# Eighteen Residues Aside: Side-Chain Swaps in a Nanobody Against a Phage Terminase Subunit

A lone tryptophan stood out from the helices of this site on the phage terminase small subunit (P27 family). Greasy and charged side chains surrounded it, and a nearby loop mixed leucines with acidic residues. The binder was a nanobody (VHH).

Target sequence: MKSPAPPKHLSAEARRWWRRLVSEYDITDEAGLLLLLAALEAFDRMRDAQAEIGRDGIVTLDRFGQRKPHPACVIERDARAQMLAALRALNLDLEPVRDAPGRPPGR

Starting nanobody: EVQLVESGGGLVQPGRSLTLSCAASGFTVSDAAMGWYRQAPGKQRELVAAIIMGAPNYADSVKGRFTISRDNAKNSIYLQMNSLRPEDTALYYCAARRYSRNAPIYWGQGTQVTVSS

This is the structural model for those sequences.
Amino acid sequence: MKSPAPPKHLSAEARRWWRRLVSEYDITDEAGLLLLLAALEAFDRMRDAQAEIGRDGIVTLDRFGQRKPHPACVIERDARAQMLAALRALNLDLEPVRDAPGRPPGR
Amino acid sequence: EVQLVESGGGLVQPGRSLTLSCAASGFTVSDAAMGWYRQAPGKQRELVAAIIMGAPNYADSVKGRFTISRDNAKNSIYLQMNSLRPEDTALYYCAARRYSRNAPIYWGQGTQVTVSS
């Protein structure tokens, strides 16, 4: 069986996770692969936002010299939430595997 | 052999803080989904906080009060619990699932946290 290749737009770090998770969890169905892609695209956005914050700090100055949160802080928060939601849908969280409806708490 | 050893539980007054520790052996904490569960008497075990692929997440009931962290050098995870409430009283378990096919969830023996006046 061919292992699906990671999409080329993913970062090197995200492509490493793709290969590991596809191989270790045997993800071959279209719906599972779309969820994995969504998780890893969110992972890359989270990492990109973290890098911008690391360069610029969590606070920036507007044109009047007043402090405001770096715009990437919101991007990081939202990307983290999106990544975790997709991983939960794949049963890659810490919950035992079962057919129960709904998500575990924690976002 | 995989082992998870919790410590740091105890009896504290409401509004105080505790830090729980979980030392892992037999695997590297960065190669696993790691987290904290709790179980109060008569209730289901529930996830409190987890780190999955470097991303922390929290139960709604503890957001803003609890912080999970990971120390790769000590091969450990921690749960900083601030502003403790009586409803946080529970047996707290460290949990791990390595990123591998059919990996089981490994559980520690638990450490008791009691929040009472």
């Amino acid at each position: 069986m061919k292992s699906p290749a990671p999409p080329k737009h993913l970062s090197a770090e995200a492509r490493r996770w793709w290969r590991r998770l596809v191989s270790e969890y045997d993800i071959t169905d279209e719906a599972g692969l779309l969820l994995l892609l969504a998780a890893l695209e969110a992972f890359d956005r989270m990492r990109d936002a973290q890098a911008e914050i690391g360069r610029d700090g969590i606070v920036t100055l507007d044109r009047f010299g007043q402090r405001k949160p770096h715009p990437a802080c919101v991007i990081e928060r939202d990307a983290r939430a999106q990544m975790l939601a997709a991983l939960r849908a794949l049963n890659l969280d810490l919950e035992p595997v079962r057919d129960a409806p709904g998500r575990p708490p924690g976002r | 052999e995989v082992q998870l050893v919790e410590s740091g539980g105890g009896l504290v007054q409401p509004g105080r803080s505790l830090t729980l520790s979980c030392a892992a052996s037999g695997f590297t904490v960065s190669d696993a989904a790691m987290g904290w569960y709790r179980q109060a008497p008569g209730k289901q075990r529930e996830l409190v906080a987890a780190i999955i692929m470097g991303a922390p997440n929290y139960a709604d009931s503890v957001k803003g009060r609890f912080t999970i962290s990971r120390d790769n050098a000590k091969n450990s995870i921690y749960l900083q619990m601030n502003s403790l409430r009586p409803e946080d009283t529970a047996l707290y378990y460290c949990a791990a699932r390595r990123y591998s096919r059919n990996a089981p969830i490994y559980w520690g023996q638990g450490t008791q946290v009691t929040v009472s006046s």

All structures and outcomes here were computed, and none was tested at the bench. Numbering runs sequentially along each chain, without an antibody scheme. Each trial made one swap in the working design, meaning the best variant up to that point.

## Trial 1: I52R

Compared with the working design, the binder carrying I52R showed a large loss of predicted affinity. The isoleucine, in CDR2, had rested against target D93. Arginine might seem a natural partner for that aspartate, but the variant could not be placed reliably. The long, charged chain may have fitted poorly among the neighbouring target leucines.

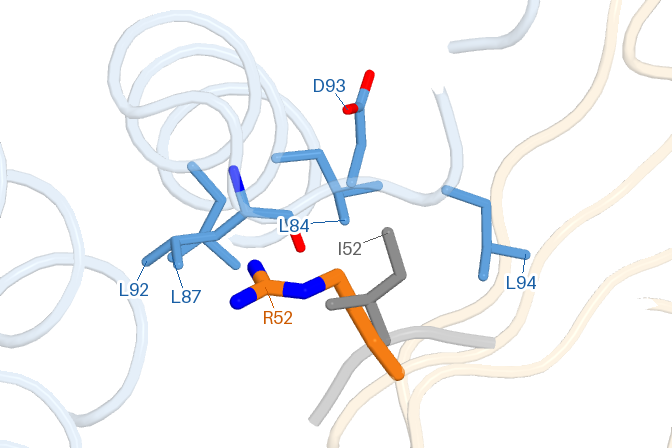
I52R laid onto the earlier pose, with the old side chain gray, the new one orange and target L84, L87, L92, D93 and L94 blue. Throughout, dashed lines are the polar contacts of just the one model drawn; the description keeps to bonds found in a majority of the models.

## Trial 2: R98W

For R98W, the predicted call was essentially no effect on binding. Arginine and tryptophan alike only grazed target Y25, so this CDR3 side chain probably contributed little. R98 stayed.

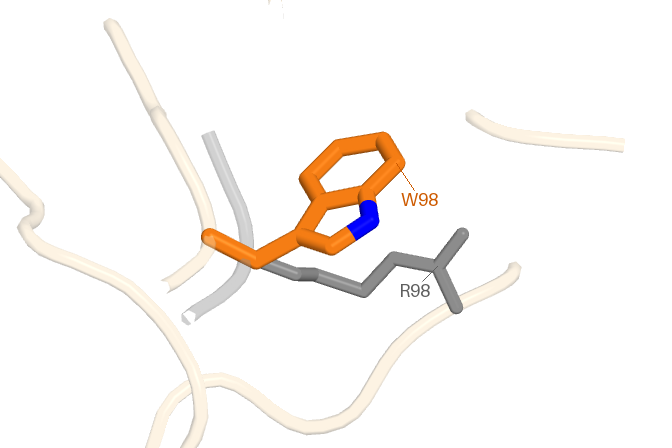
R98W, with no target residue near enough to draw.

## Trial 3: R101H

With R101H, recognition of the target was expected to continue about unaltered. This CDR3 arginine had formed a salt bridge with target D26 and a backbone-to-backbone hydrogen bond with target E24. In a shifted pose, histidine kept only the backbone bond, suggesting that the charge pair was dispensable. The swap was not kept.

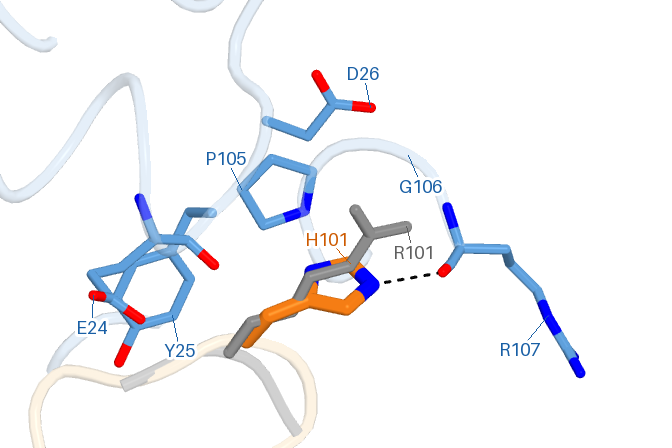
R101H beside target E24, Y25 and D26.

## Trial 4: S100Y

The S100Y variant roughly kept its predicted affinity. The CDR3 serine had brushed target E24 and Y25. As the pose shifted, tyrosine made a backbone hydrogen bond to Y25, and binder R101 leaned on that residue too. The extra contacts brought no evident benefit, and S100 remained.

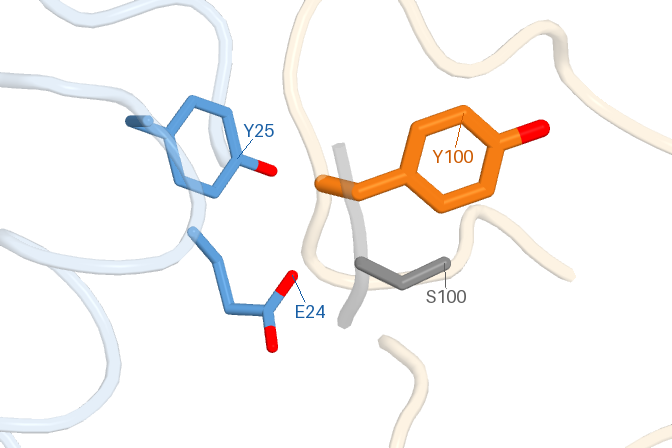
S100Y near target E24 and Y25.

## Trial 5: I52M

The computed result for I52M was impaired binding. Isoleucine's contact with target D93 gave way to an uncertain pose, leaving no new contacts to interpret. Since methionine is also hydrophobic, isoleucine's compact, branched shape may have been what both replacements lacked.

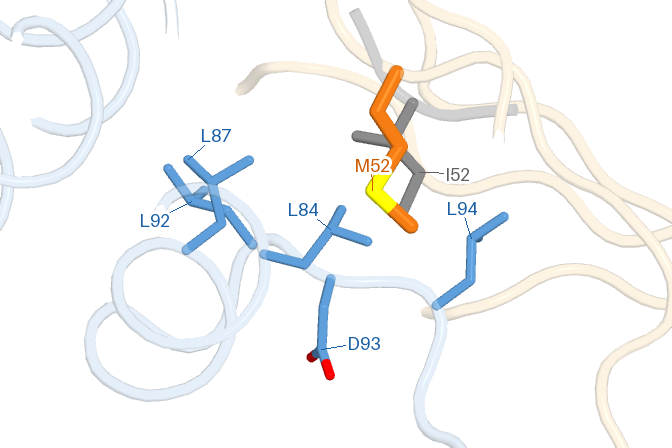
I52M among target L84, L87, L92, D93 and L94.

## Trial 6: M53Y

The modelled grip of the M53Y variant loosened sharply. This CDR2 methionine had nestled against target W17, F43 and L87, a hydrophobic patch on the helices. Tyrosine yielded no dependable pose, perhaps because a rigid ring with a polar tip could not follow the same contours.

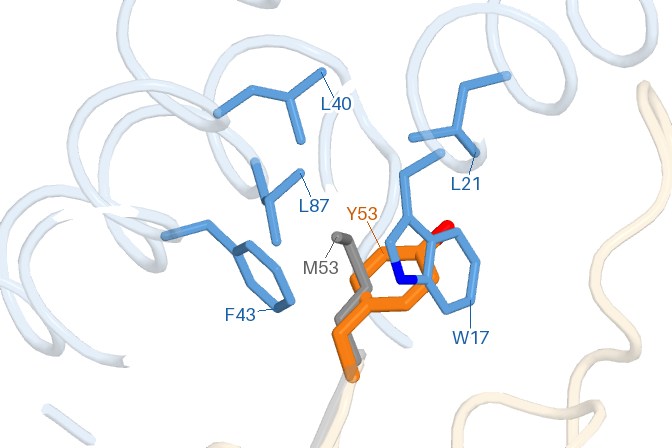
M53Y laid onto the earlier pose, with target W17, L21, L40, F43 and L87.

## Trial 7: N57K

Relative to the working design, the binder carrying N57K showed a predicted gain in affinity. The CDR2 asparagine had touched target L84. Lysine preserved that contact and added a salt bridge to target D93, which plausibly outweighed the like charge of nearby target R88.

Elsewhere, binder R97 gained a hydrogen bond to target N91 and binder R101 met target Y25, while binder Y37 lost its bond to the target L94 backbone. N57K was carried forward.

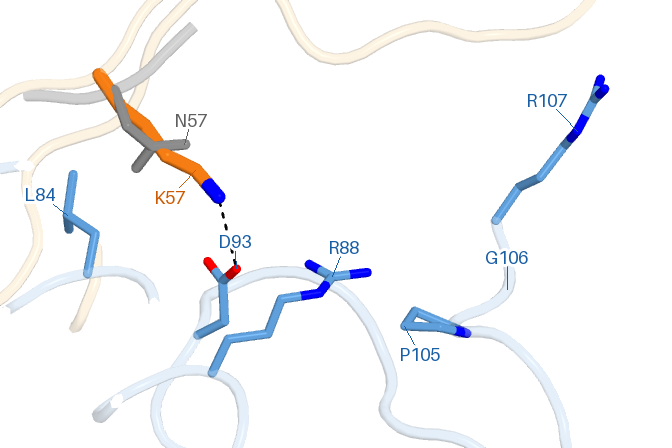
N57K with target L84, R88 and D93.

## Trial 8: K57Y

For K57Y, the prediction was greatly reduced binding. Tyrosine lay against target R80 and L84 but gave up lysine's salt bridge to D93. Binder R97 now paired with that aspartate without rescuing the variant, suggesting that it mattered where the positive charge came from.

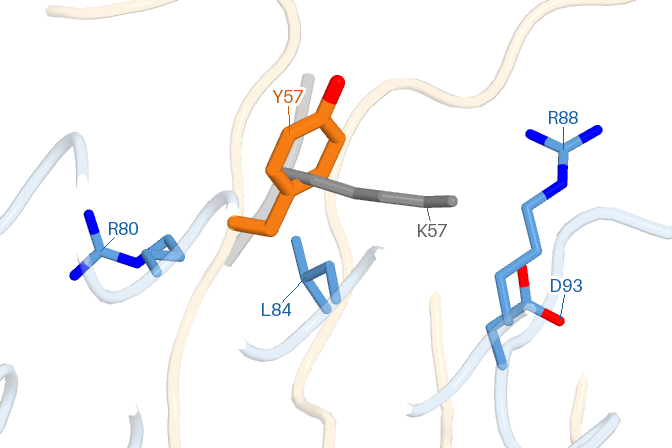
K57Y beside target R80, L84, R88 and D93.

## Trial 9: R101S

With R101S, recognition was predicted to deteriorate. Serine scarcely reached the target, losing arginine's backbone bond with E24, contact with Y25 and salt bridge with D26. Binder R97 also lost its bond to target N91. The tolerated histidine had kept the E24 bond, so a larger side chain may have helped position this backbone.

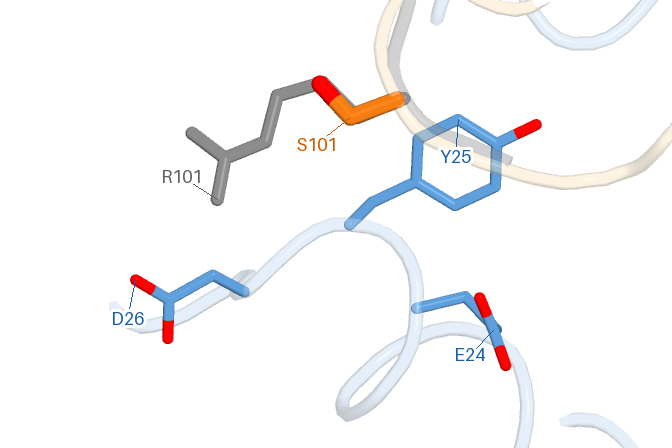
R101S near target E24, Y25 and D26.

## Trial 10: A33Y

The A33Y variant lost much of its predicted affinity. The CDR1 alanine had touched only target L94, whereas tyrosine spread across L92, D93 and L94 and hydrogen-bonded to the L92 backbone. These added contacts did not explain the loss, though the ring may have been too bulky to sit comfortably.

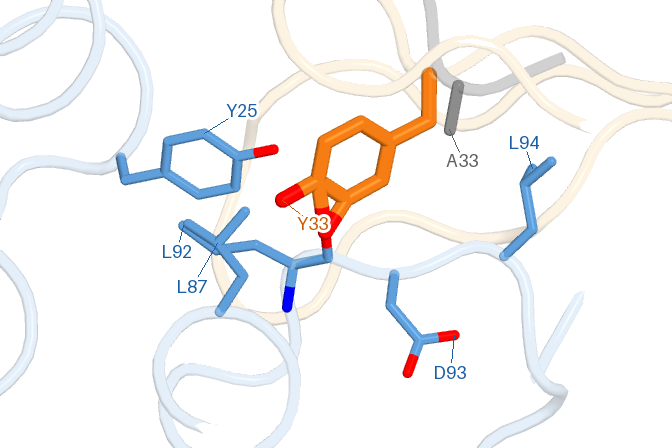
A33Y with target Y25, L87, L92, D93 and L94.

## Trial 11: M53V

Modelling M53V gave impaired binding. Valine met target W17, L21, M83 and L87, just as methionine had. Among several changes elsewhere, however, binder K57 lost its bridge to target D93 and binder S100 its backbone bond to target Y25. Reaching the patch with a shorter side chain may have disturbed the wider fit.

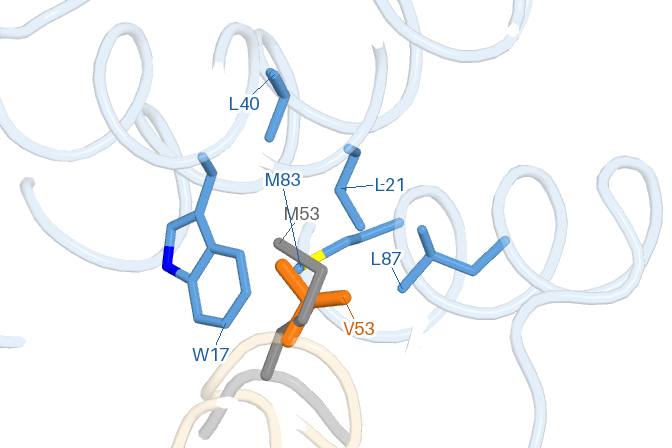
M53V among target W17, L21, L40, M83 and L87.

## Trial 12: Y99K

The predicted grip of the Y99K variant slackened greatly. The CDR3 tyrosine had lain against target W17 and Y25, and with lysine no trustworthy pose emerged. A slender, charged chain was probably a poor substitute for a broad ring on this aromatic surface.

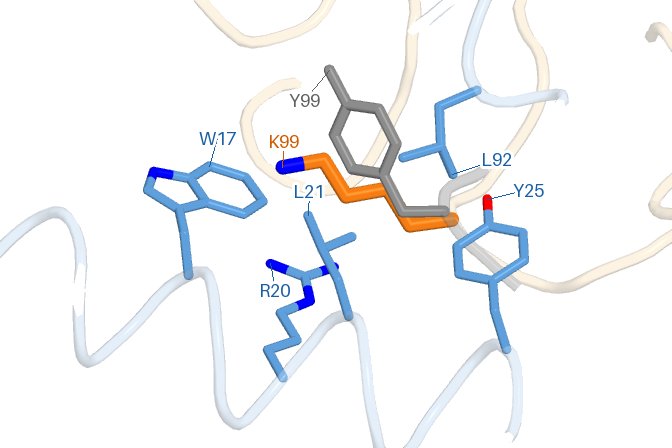
Y99K laid onto the earlier pose, with target W17, R20, L21, Y25 and L92.

## Trial 13: M53R

Against the working design, the binder carrying M53R showed a steep fall in computed affinity. Methionine had contacted target W17, L21, M83 and L87, while the arginine variant had no reliable placement. Burying a charge among such nonpolar residues would likely be costly.

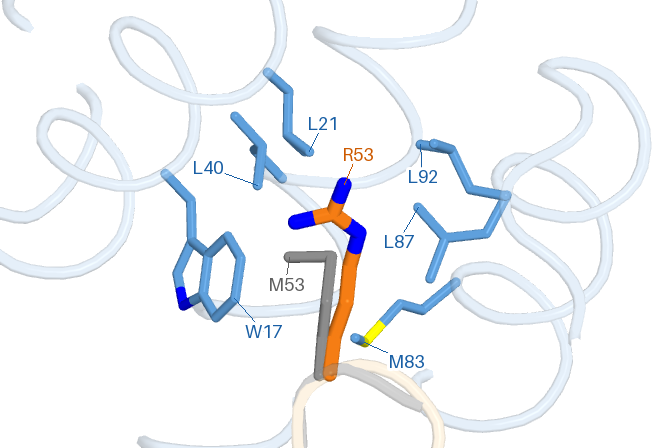
M53R laid onto the earlier pose, with target W17, L21, M83 and L87.

## Trial 14: K57H

The predicted call on K57H was reduced binding. Histidine hydrogen-bonded to target R80 and touched M83 and L84, but the bridge to D93 disappeared. Binder I52 and A55 also lost contact with target L84 and M46, respectively. Being shorter and mostly neutral, histidine apparently could not stand in for lysine.

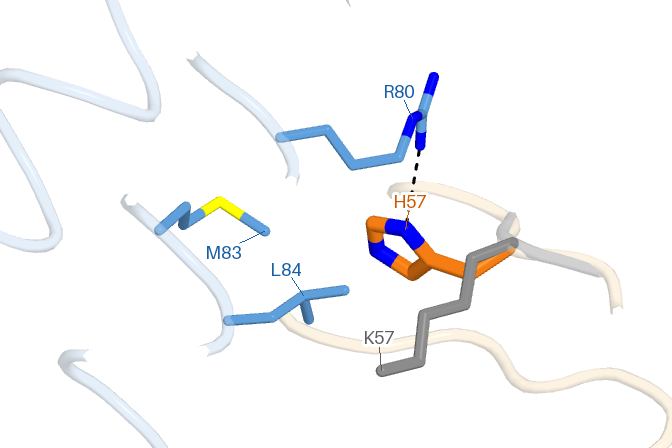
K57H with target R80, M83 and L84, the old binder laid onto the new pose.

## Trial 15: A33I

With A33I, recognition of the target was expected to improve. Isoleucine retained alanine's contact with target L94 and extended to D93. Binder Y99 gained contact with target R20, although binder R97 lost its bond to target N91. A medium-sized aliphatic group plausibly filled space beside the loop without tyrosine's bulk. The working design now carried N57K+A33I.

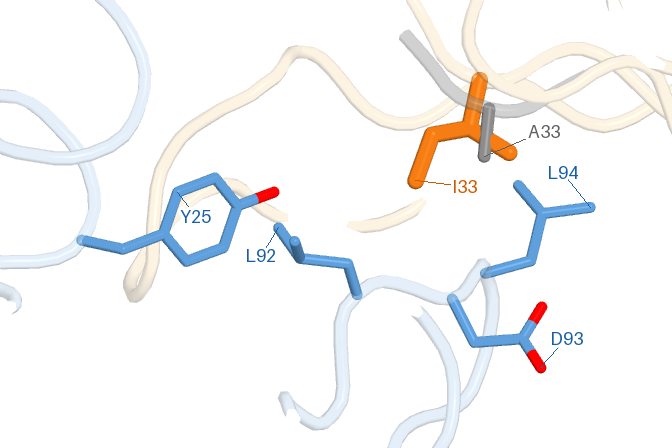
A33I beside target Y25, L92, D93 and L94.

## Trial 16: Y99P

The Y99P variant suffered a large drop in predicted affinity. Tyrosine had covered target W17, R20 and L21, but proline reached only L21. Binder S100 and R101 also lost their backbone bonds to target Y25 and E24, respectively. Besides removing the aromatic face, proline probably distorted this stretch of CDR3.

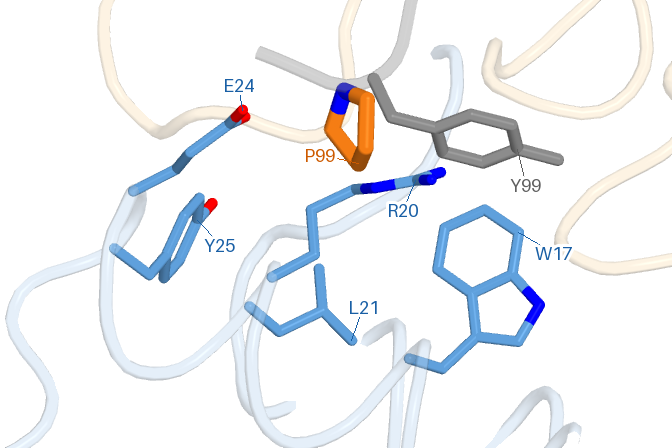
Y99P with target W17, R20, L21, E24 and Y25.

## Trial 17: K57P

The computed outcome for K57P was severely impaired binding. Proline traded the salt bridge with target D93 for contact with L84. Binder M53 withdrew from target L21, and binder A55 from target R80 and L84, suggesting that a reshaped CDR2 compounded the missing charge.

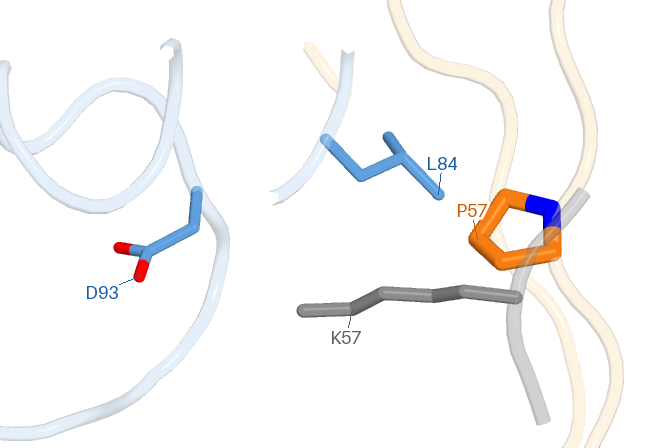
K57P near target L84 and D93.

## Trial 18: A50R

The modelled grip of the A50R variant loosened. The CDR2 alanine had only skimmed target L94, while arginine pressed against it and formed a salt bridge with D93. Meanwhile, binder M53, A55 and P56 lost contact with target L21, M46 and R80, respectively. Making room for arginine may have eased CDR2 off the helices, and A50 stayed.

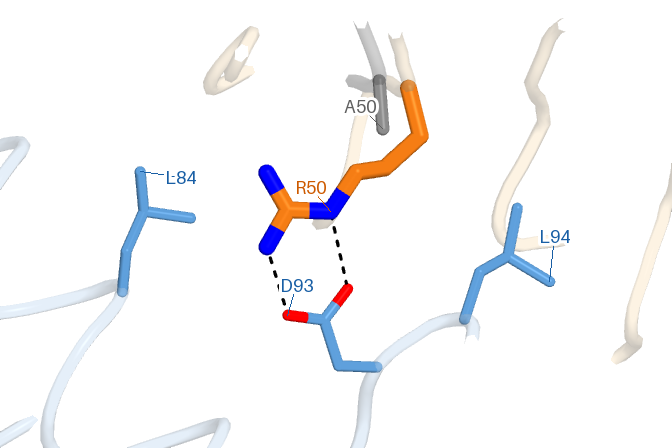
A50R beside target L84, D93 and L94.

## The final design

The best design overall was N57K+A33I. Its predicted binding ranked far above that of the start, and its interface was modelled with confidence.

Final sequence: EVQLVESGGGLVQPGRSLTLSCAASGFTVSDAIMGWYRQAPGKQRELVAAIIMGAPKYADSVKGRFTISRDNAKNSIYLQMNSLRPEDTALYYCAARRYSRNAPIYWGQGTQVTVSS

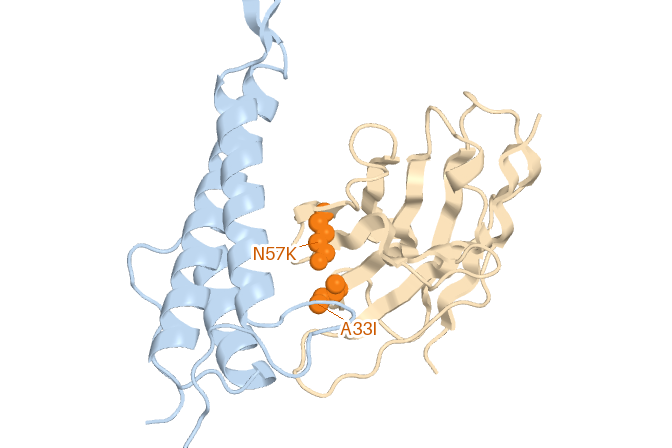
The whole final complex, with the target pale blue, the binder pale orange and the side chains from N57K+A33I as orange spheres.

## What this target wants

On the target's helices, the predictions favored a flexible, nonpolar methionine at binder position 53, against W17, L21, F43, M83 and L87. They also favored an aromatic tyrosine at 99, lying over target W17, R20 and L21. At 101, keeping the backbone bond to target E24 seemed more important than charge.

At the target's loop, they favored isoleucines at binder positions 33 and 52, beside the D93–L94 stretch, and a lysine at 57 to pair with D93. Position 50 fared better as a small alanine.

They disfavored tyrosine at 33 or 53, arginine at 50, 52 or 53, and proline at 57 or 99. Even the mild-looking I52M and M53V cost predicted affinity. A new contact was no guarantee of improvement, so each swap was best judged by the whole modelled interface.